Scientist: How does an antibody grip a site made mostly of loops, where backbone groups and charges lie beside aromatic rings? The target is a glutaredoxin-like protein from Actinomycetes.

Target sequence: MADSQASTSPQSSDRQAIEVYWRPGCPFCRRLMRALRGSGLTLREVNIWEDAEAAARVRSVADGNETVPTVFIGDRALVNPSSRQVFAAIGHQPPPRLWDRLRGR

Starting Fv: VH: QVQLVQSGAEVKKPGSSVKVSCKASGGTFNNYIMSWVRQAPGQGLEWMGSIAHSYGDANYAQKFQGRVTITADESTSTAYMELSSLRSEDTAVYYCAREFNNALKHWGQGTLVTVSS VL: DIQMTQSPSSVSASVGDRVTITCRASQGIERALNWYQQKPGKAPKLLIYASDNLQSGVPSRFSGSGSGTDFTLTISSLQPEDFATYYCQQSSNDSTFGQGTKVEIK

In silico complex, binder last:
């Protein structure tokens, strides 16, 4: 996924797809997704119990274990991350406030 | 292979607290969820709570909410369970167990905690 | 909390018998049901995960079935080493164990 500044598409593609792999009933998944949604991030949420290929993708990065939550940012995987670890990986500041987003430096 | 080694048996007085450790070896510590399960003498298994990683994301059974604290230290690959305001019915063997495929595959040897005056 | 009810509480059986243990969830848990064997003085041992998946190293005489609220563990031909207490565990929302089923020599 290439990023650049052209007005037709590259700025939109600078926003990495944030994929959260989860399962029903997982309290850690619920907490992480709540924190990420509260920060204004757009998430693709993937239920591994409904998607065998998704479950296999998690196993490939988690020692064969279907550990959830697991976050993918492109091909980069964060197994069982905190919200702060996700924010750091994408260059996002701690949970957003309006003033946090207005700081340019 | 994964091995979980727990701290030794403890004798405690009512009203005190106990903290049991569980040191893990094998695999990446953050790739797993650690649960704590206890068993009173002659009784069944009782899930107490679990922890996802060392930053303090723990989840507790409602029965123990307010009395149990589960923590982890990634640098030492050690999880901890602390139970406060102990009473005689808290006498039990306390197990740590590590999740694999949404089940508790690897278990520690158990830690007997005896609460008596 | 999701309650898990096992039955029977105990069963008296002979070597070679077929033993069936059931577990009922108070609400649907899909296939998030695990079975454990425990012998006195030992930690539990995982037998079955996700309702019907046999854990590596567990003899094929053990099998599981069920979905939703009703689940079964079957031992097709009981062996001497199978005398133990068996527990179900839901892992759909937090976790809850059944109260256990003791399998004893007749």
């Amino acid at each position: 996924m290439a990023d650049s500044q052209a007005s037709t598409s590259p700025q939109s593609s600078d926003r990495q797809a944030i994929e959260v792999y989860w399962r029903p009933g997982c309290p850690f998944c619920r907490r992480l997704m709540r924190a990420l949604r509260g920060s204004g991030l757009t998430l693709r949420e993937v239920n591994i119990w409904e998607d065998a290929e998704a479950a296999a993708r998690v196993r490939s990065v988690a020692d064969g274990n279907e550990t959830v939550p697991t976050v993918f940012i492109g091909d980069r995987a964060l197994v069982n991350p905190s919200s702060r670890q996700v924010f750091a990986a994408i260059g996002h500041q701690p949970p957003p406030r309006l003033w946090d987003r207005l700081r340019g430096r | 292979q994964v091995q979980l080694v727990q701290s030794g048996a403890e004798v405690k007085k009512p009203g005190s607290s106990v903290k049991v450790s569980c040191k893990a070896s094998g695999g990446t510590f953050n790739n797993y969820i650690m649960s704590w399960v206890r068993q009173a003498p002659g009784q069944g298994l009782e899930w107490m709570g679990s922890i996802a990683h060392s930053y303090g994301d723990a989840n507790y059974a409602q029965k123990f909410q307010g009395r149990v604290t589960i923590t982890a230290d990634e640098s030492t690959s050690t999880a901890y369970m602390e139970l406060s305001s102990l009473r005689s019915e808290d006498t039990a063997v306390y197990y740590c167990a590590r999740e694999f495929n949404n089940a508790l595959k690897h278990w520690g040897q158990g830690t007997l905690v005896t609460v008596s005056s | 909390d999701i309650q898990m009810t096992q039955s029977p509480s105990s069963v008296s059986a002979s070597v070679g018998d077929r033993v069936t243990i059931t577990c009922r969830a108070s609400q649907g848990i899909e296939r998030a049901l695990n079975w454990y064997q425990q012998k006195p003085g030992k930690a539990p041992k995982l037998l079955i995960y996700a309702s019907d998946n046999l854990q590596s190293g567990v003899p094929s005489r053990f099998s599981g079935s069920g979905s939703g609220t009703d689940f079964t563990l079957t031992i097709s031909s009981l062996q001497p080493e199978d005398f133990a207490t068996y527990y179900c565990q839901q892992s759909s929302n937090d976790s809850t164990f059944g109260q256990g089923t003791k399998v004893e020599i007749k």

Colleague: Every structure and outcome here reflects a computed picture of the interface rather than an experiment. Numbering is sequential along each chain. Antibody residues are marked heavy or light, and all others are the target's.

Scientist: Each step modifies the parent, the best design so far. What does heavy Y55L+E99L do?

Colleague: Heavy Tyr55 in CDR-H2 rests against Ser82 and Gln85, while heavy Glu99 in CDR-H3 grazes Asn65. The pair is predicted to be tolerated, without gain, so the parent stays. Heavy Leu55 loses Gln85 and heavy Leu99 bonds through its backbone to Asn65, perhaps an even trade.

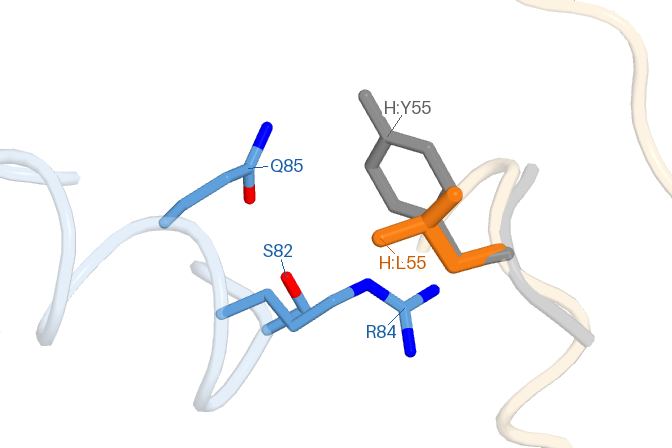
Heavy Y55L near Ser82 and Gln85, with the old side chain gray, the new orange and target residues blue. The close-ups each come from a single predicted structure, whose polar contacts are dashed; only those that persist from model to model count as bonds in the text.

Scientist: And heavy I51L+F100L?

Colleague: Heavy Ile51 brushes Phe28, and heavy Phe100 in CDR-H3 lies against Gly64 and Asn65. This is computed to be strongly unfavorable. No reliable pose emerges. A flat ring may suit the backbone around glycine better than leucine does, though neither substitution is isolated.

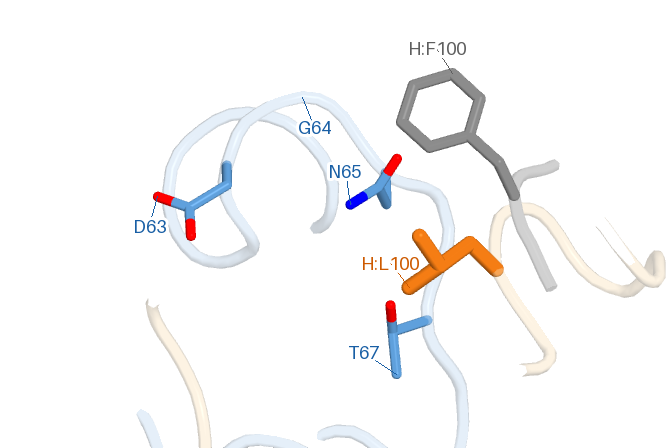
Heavy F100L beside Gly64 and Asn65.

Scientist: What about heavy Y55S + light N93D?

Colleague: Heavy Tyr55 touches Ser82 and Gln85, and light Asn93 in CDR-L3 just reaches Gly25. The result is expected to be a stronger binder and becomes the parent. Light Asp93 forms a salt bridge with target Arg30, and heavy Ser55 keeps Ser82. Hydrogen bonds appear from heavy Tyr32 to Asp63 and heavy Ser54 to Gln85, while others disappear. Charge pairing plausibly helps, but the smaller serine may contribute too.

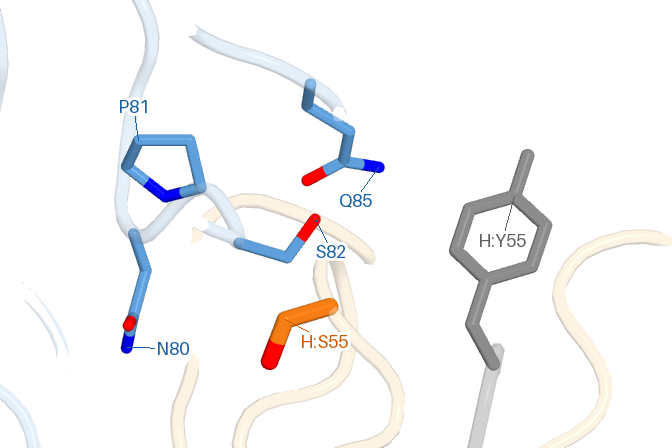
Heavy Y55S near Ser82 and Gln85, with the old binder superimposed on the new pose.

Scientist: How does heavy T28R fare?

Colleague: Heavy Thr28 in CDR-H1 hydrogen-bonds through its backbone to Asp63. The substitution is computed to be neutral and is not kept. Arginine retains that bond, adding a salt bridge to Asp63 and a bond to the Val61 backbone. These extra contacts leave the lack of gain unexplained.

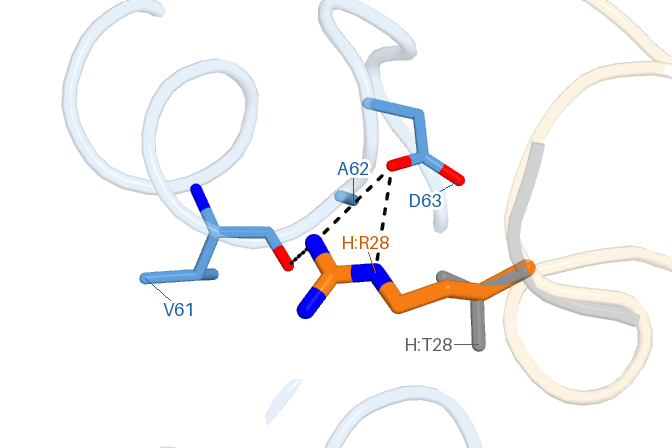
Heavy T28R with Val61, Ala62 and Asp63.

Scientist: And heavy S54T+N102F?

Colleague: Heavy Ser54 contacts Asn80 and Gln85, and heavy Asn102 hydrogen-bonds to Arg23. Together they are predicted to be damaging substitutions. Heavy Thr54 adds a bond to the Val79 backbone. Heavy Phe102 lies against Arg23, Trp49 and Glu66 without the hydrogen bond, and heavy Tyr32 loses its bond to Asp63. Covering charged groups with a nonpolar ring may be costly.

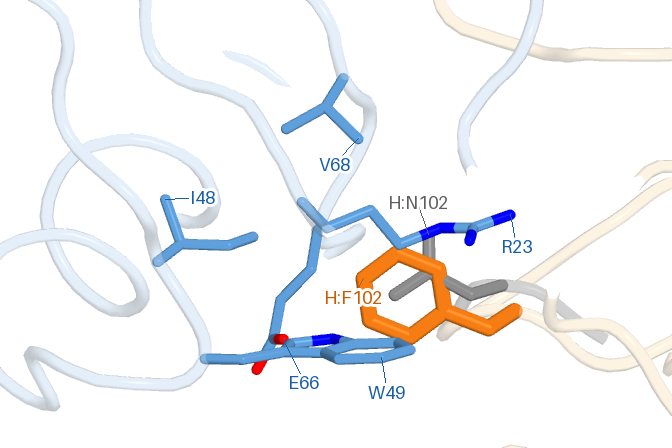
Heavy N102F among Arg23, Trp49 and Glu66.

Scientist: What does heavy N102W do alone?

Colleague: It replaces the same asparagine at Arg23. Tryptophan is predicted to be tolerated, leaving the parent unchanged. It spreads over Arg23, Ile48, Trp49 and Glu66 and bonds to the Glu66 backbone. That may only offset losing the Arg23 bond and some packing at Asn65 and Phe28.

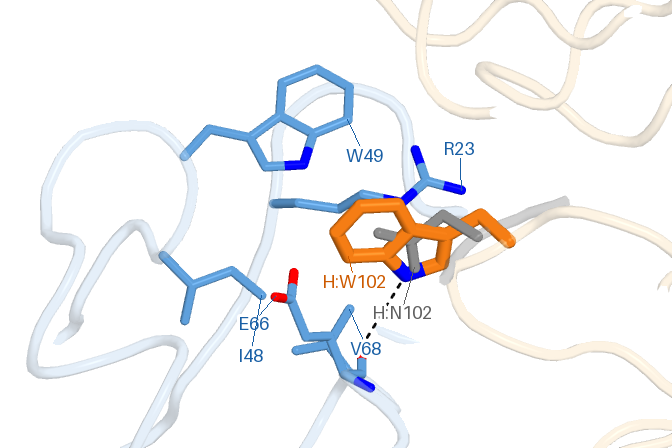
Heavy N102W with Arg23, Ile48, Trp49 and Glu66.

Scientist: What happens with heavy N31H+A52F?

Colleague: Heavy Asn31 bonds to Asp63 and Thr67 and touches Val79, while heavy Ala52 meets Phe28. This variant is expected to be a much weaker binder. Heavy His31 preserves those contacts and heavy Phe52 adds Thr67 and Asn80, but heavy Tyr32 and heavy Ser54 lose their bonds to Asp63 and Gln85. The added bulk may displace neighboring loops.

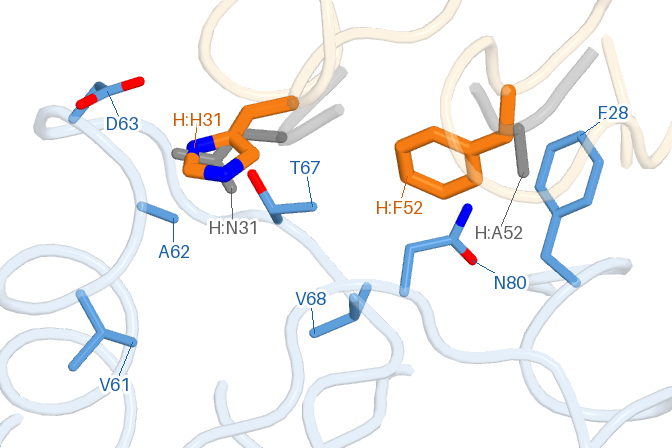
Heavy N31H+A52F near Phe28, Asp63, Thr67 and Asn80.

Scientist: And heavy F100V + light R31G?

Colleague: Heavy Phe100 covers Gly64 and Asn65, and light Arg31 in CDR-L1 leans on Trp49. The step is predicted to be severely damaging. The antibody has no dependable placement, possibly because both shorter residues remove packing surface.

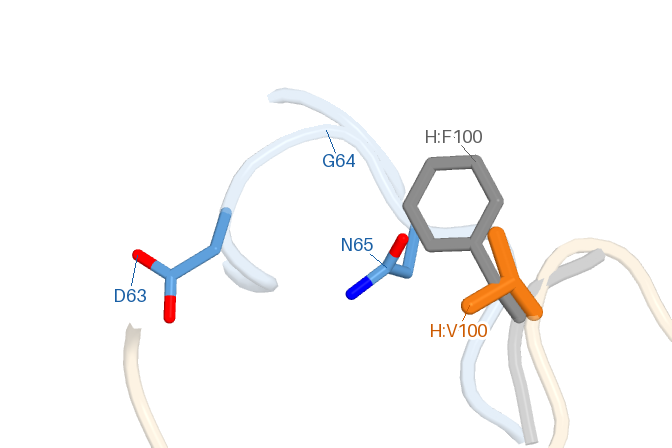
Heavy F100V beside Asp63, Gly64 and Asn65.

Scientist: How about heavy I33M+S55T?

Colleague: Heavy Ile33 sits against Phe28, and heavy Ser55 against Ser82. The combination is computed to be unfavorable. Both replacements keep their partners, while nearby hydrogen bonds rearrange and heavy Ser50 leaves Phe28. The contacts offer no clear cause.

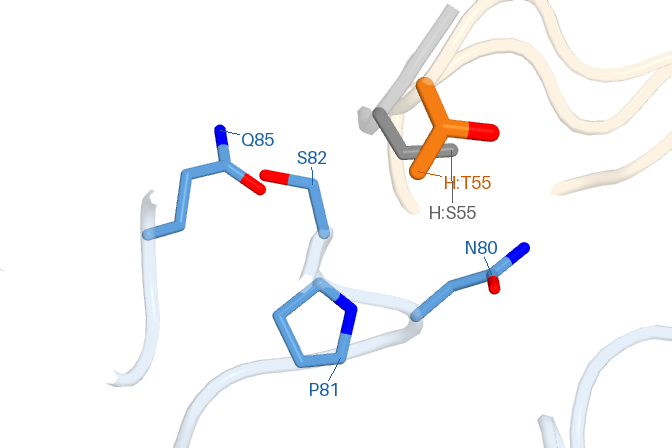
Heavy S55T near Pro81 and Ser82.

Scientist: What comes of heavy A58G+F100I?

Colleague: The heavy Ala58 backbone bonds to target Arg31, and heavy Phe100 rests on Gly64 and Asn65. A far weaker binder is expected. Heavy Gly58 makes no lasting contact, heavy Ile100 keeps only Asn65, and CDR-H1 hydrogen bonds shift. Glycine may loosen its loop, and branched isoleucine may fit poorly where the ring lies.

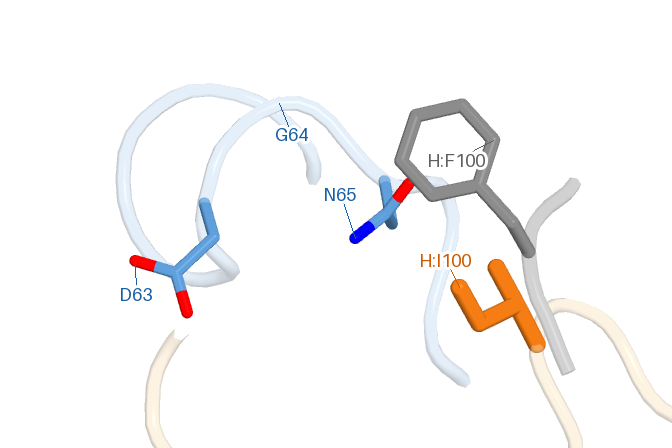
Heavy F100I with Asp63, Gly64 and Asn65.

Scientist: And light E30R?

Colleague: Light Glu30 in CDR-L1 touches Pro24. This substitution is predicted to be advantageous and is carried forward. Light Arg30 keeps Pro24 and reaches Trp49, and heavy Asn59 regains a bond to target Arg31. Arginine's flat, charged end often suits aromatic rings, which may explain the benefit, though the charge reversal could also matter.

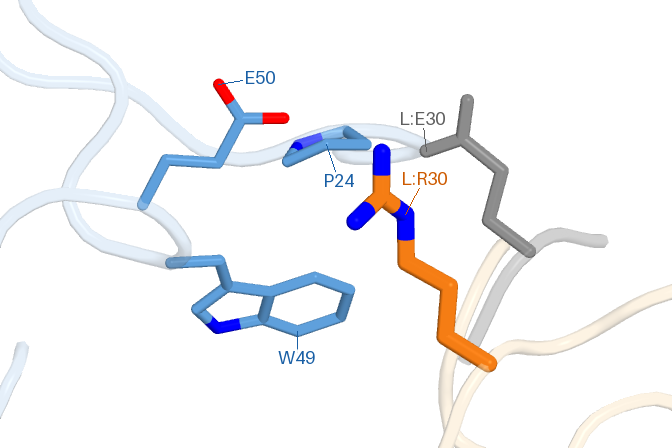
Light E30R near Pro24, Trp49 and Glu50.

Scientist: What about heavy D57A+F100P?

Colleague: Heavy Asp57 touches Phe28 and forms a salt bridge with target Arg31, and heavy Phe100 still covers Gly64 and Asn65. The pair is computed to be highly unfavorable. No trustworthy pose results. Alanine cannot pair charges, and proline removes the aromatic ring and constrains the backbone, so either could be responsible.

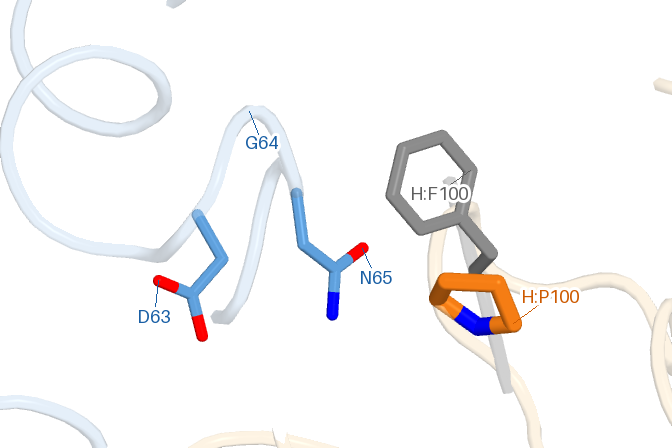
Heavy F100P near Gly64 and Asn65, with the variant superimposed on the earlier design's pose.

Scientist: How does heavy N102Y + light S92Y fare?

Colleague: Both original residues hydrogen-bond to Arg23, light Ser92 through its backbone. The step is computed to be favorable, giving a new parent. Heavy Tyr102 lies against Arg23, Trp49 and Glu66 and hydrogen-bonds to Trp49 and Glu66. Light Tyr92 keeps the backbone bond and covers Pro24, Gly25 and Trp49. A ring with a polar tip seems suited to this mixed surface, though neither tyrosine can take sole credit.

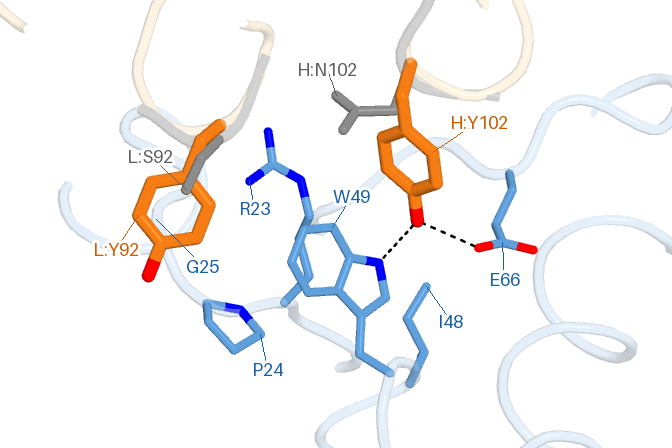
Heavy N102Y + light S92Y around Arg23, Pro24, Trp49 and Glu66.

Scientist: And heavy A58L+N101H?

Colleague: Heavy Ala58 bonds to target Arg31, and heavy Asn101 to Asn65 and the Glu66 backbone. This design is expected to be a weaker binder. Heavy Leu58 only skims Phe28 and target Arg31, while heavy His101 holds Asn65 but loses Glu66. The missing hydrogen bonds are a likely cause.

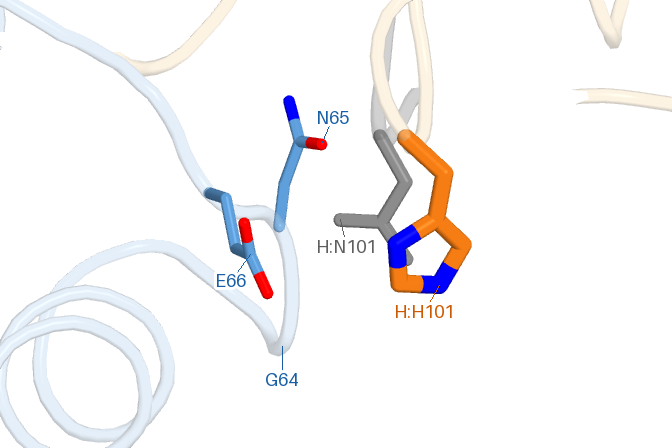
Heavy N101H beside Asn65 and Glu66.

Scientist: What does heavy N30W+S54Y do?

Colleague: Heavy Asn30 hardly reaches Val79, whereas heavy Ser54 engages Val79, Asn80 and Gln85. Both rings together are predicted to be tolerated, and the parent stands. Heavy Trp30 remains peripheral. Heavy Tyr54 keeps the backbone bond to Gln85 and exchanges Val79 and Asn80 for packing against Pro81 and Gln85, apparently a balanced swap.

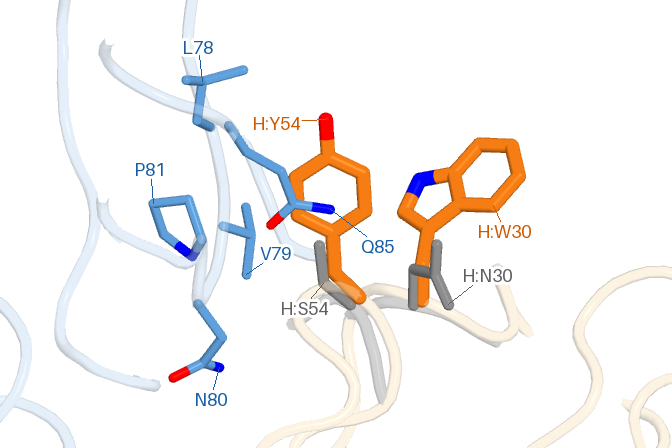
Heavy N30W+S54Y near Val79, Pro81 and Gln85.

Scientist: And heavy N101S + light S91T?

Colleague: Heavy Asn101 bonds to Asn65 and Glu66, and the light Ser91 backbone to Arg23. The change is computed to be neutral and is not adopted. All those bonds survive, probably because small polar replacements can play the same roles.

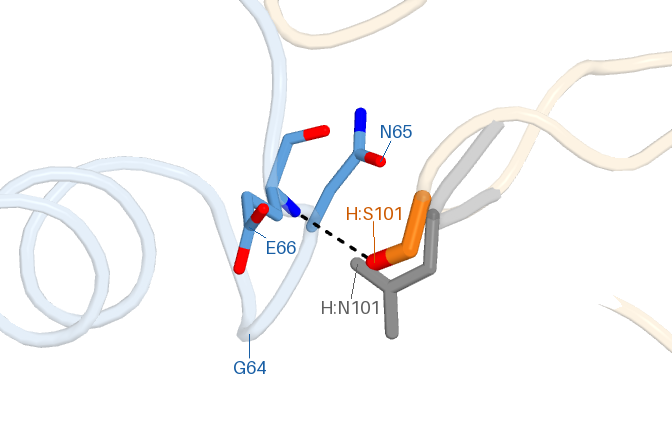
Heavy N101S with Gly64, Asn65 and Glu66.

Scientist: Which design is best overall?

Colleague: The one carrying heavy Y55S+N102Y and light E30R+S92Y+N93D. It is expected to be a much stronger binder than the start, and its interface is predicted with confidence.

Its sequence: VH: QVQLVQSGAEVKKPGSSVKVSCKASGGTFNNYIMSWVRQAPGQGLEWMGSIAHSSGDANYAQKFQGRVTITADESTSTAYMELSSLRSEDTAVYYCAREFNYALKHWGQGTLVTVSS VL: DIQMTQSPSSVSASVGDRVTITCRASQGIRRALNWYQQKPGKAPKLLIYASDNLQSGVPSRFSGSGSGTDFTLTISSLQPEDFATYYCQQSYDDSTFGQGTKVEIK

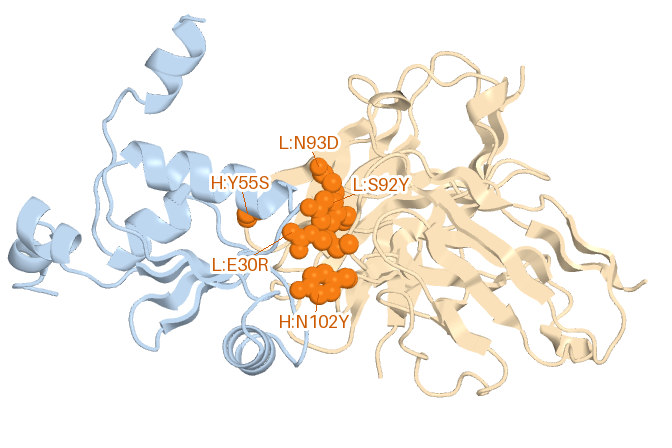
The whole final complex, with the target pale blue, the binder pale orange and side chains that differ from the start as orange spheres.

Scientist: So what does this target want from a binder?

Colleague: The predictions favor large side chains with polar ends around Trp49: arginine at light 30 and, as a pair, tyrosines at heavy 102 and light 92. They favor aspartates at light 93 and heavy 57 facing target Arg30 and Arg31, with serine at heavy 55. Heavy Phe100 belongs against Gly64 and Asn65, a small polar residue at heavy 101 beside the Glu66 backbone, and heavy Ile33 and heavy Ala52 against Phe28, while heavy Asn31 and heavy Tyr32 bond to Asp63.

They argue against replacing heavy Phe100 with an aliphatic residue, putting a ring at heavy 52 or changing heavy Ala58, although each warning rests on paired substitutions. Extra contacts alone do not ensure a predicted gain, especially when existing hydrogen bonds are lost.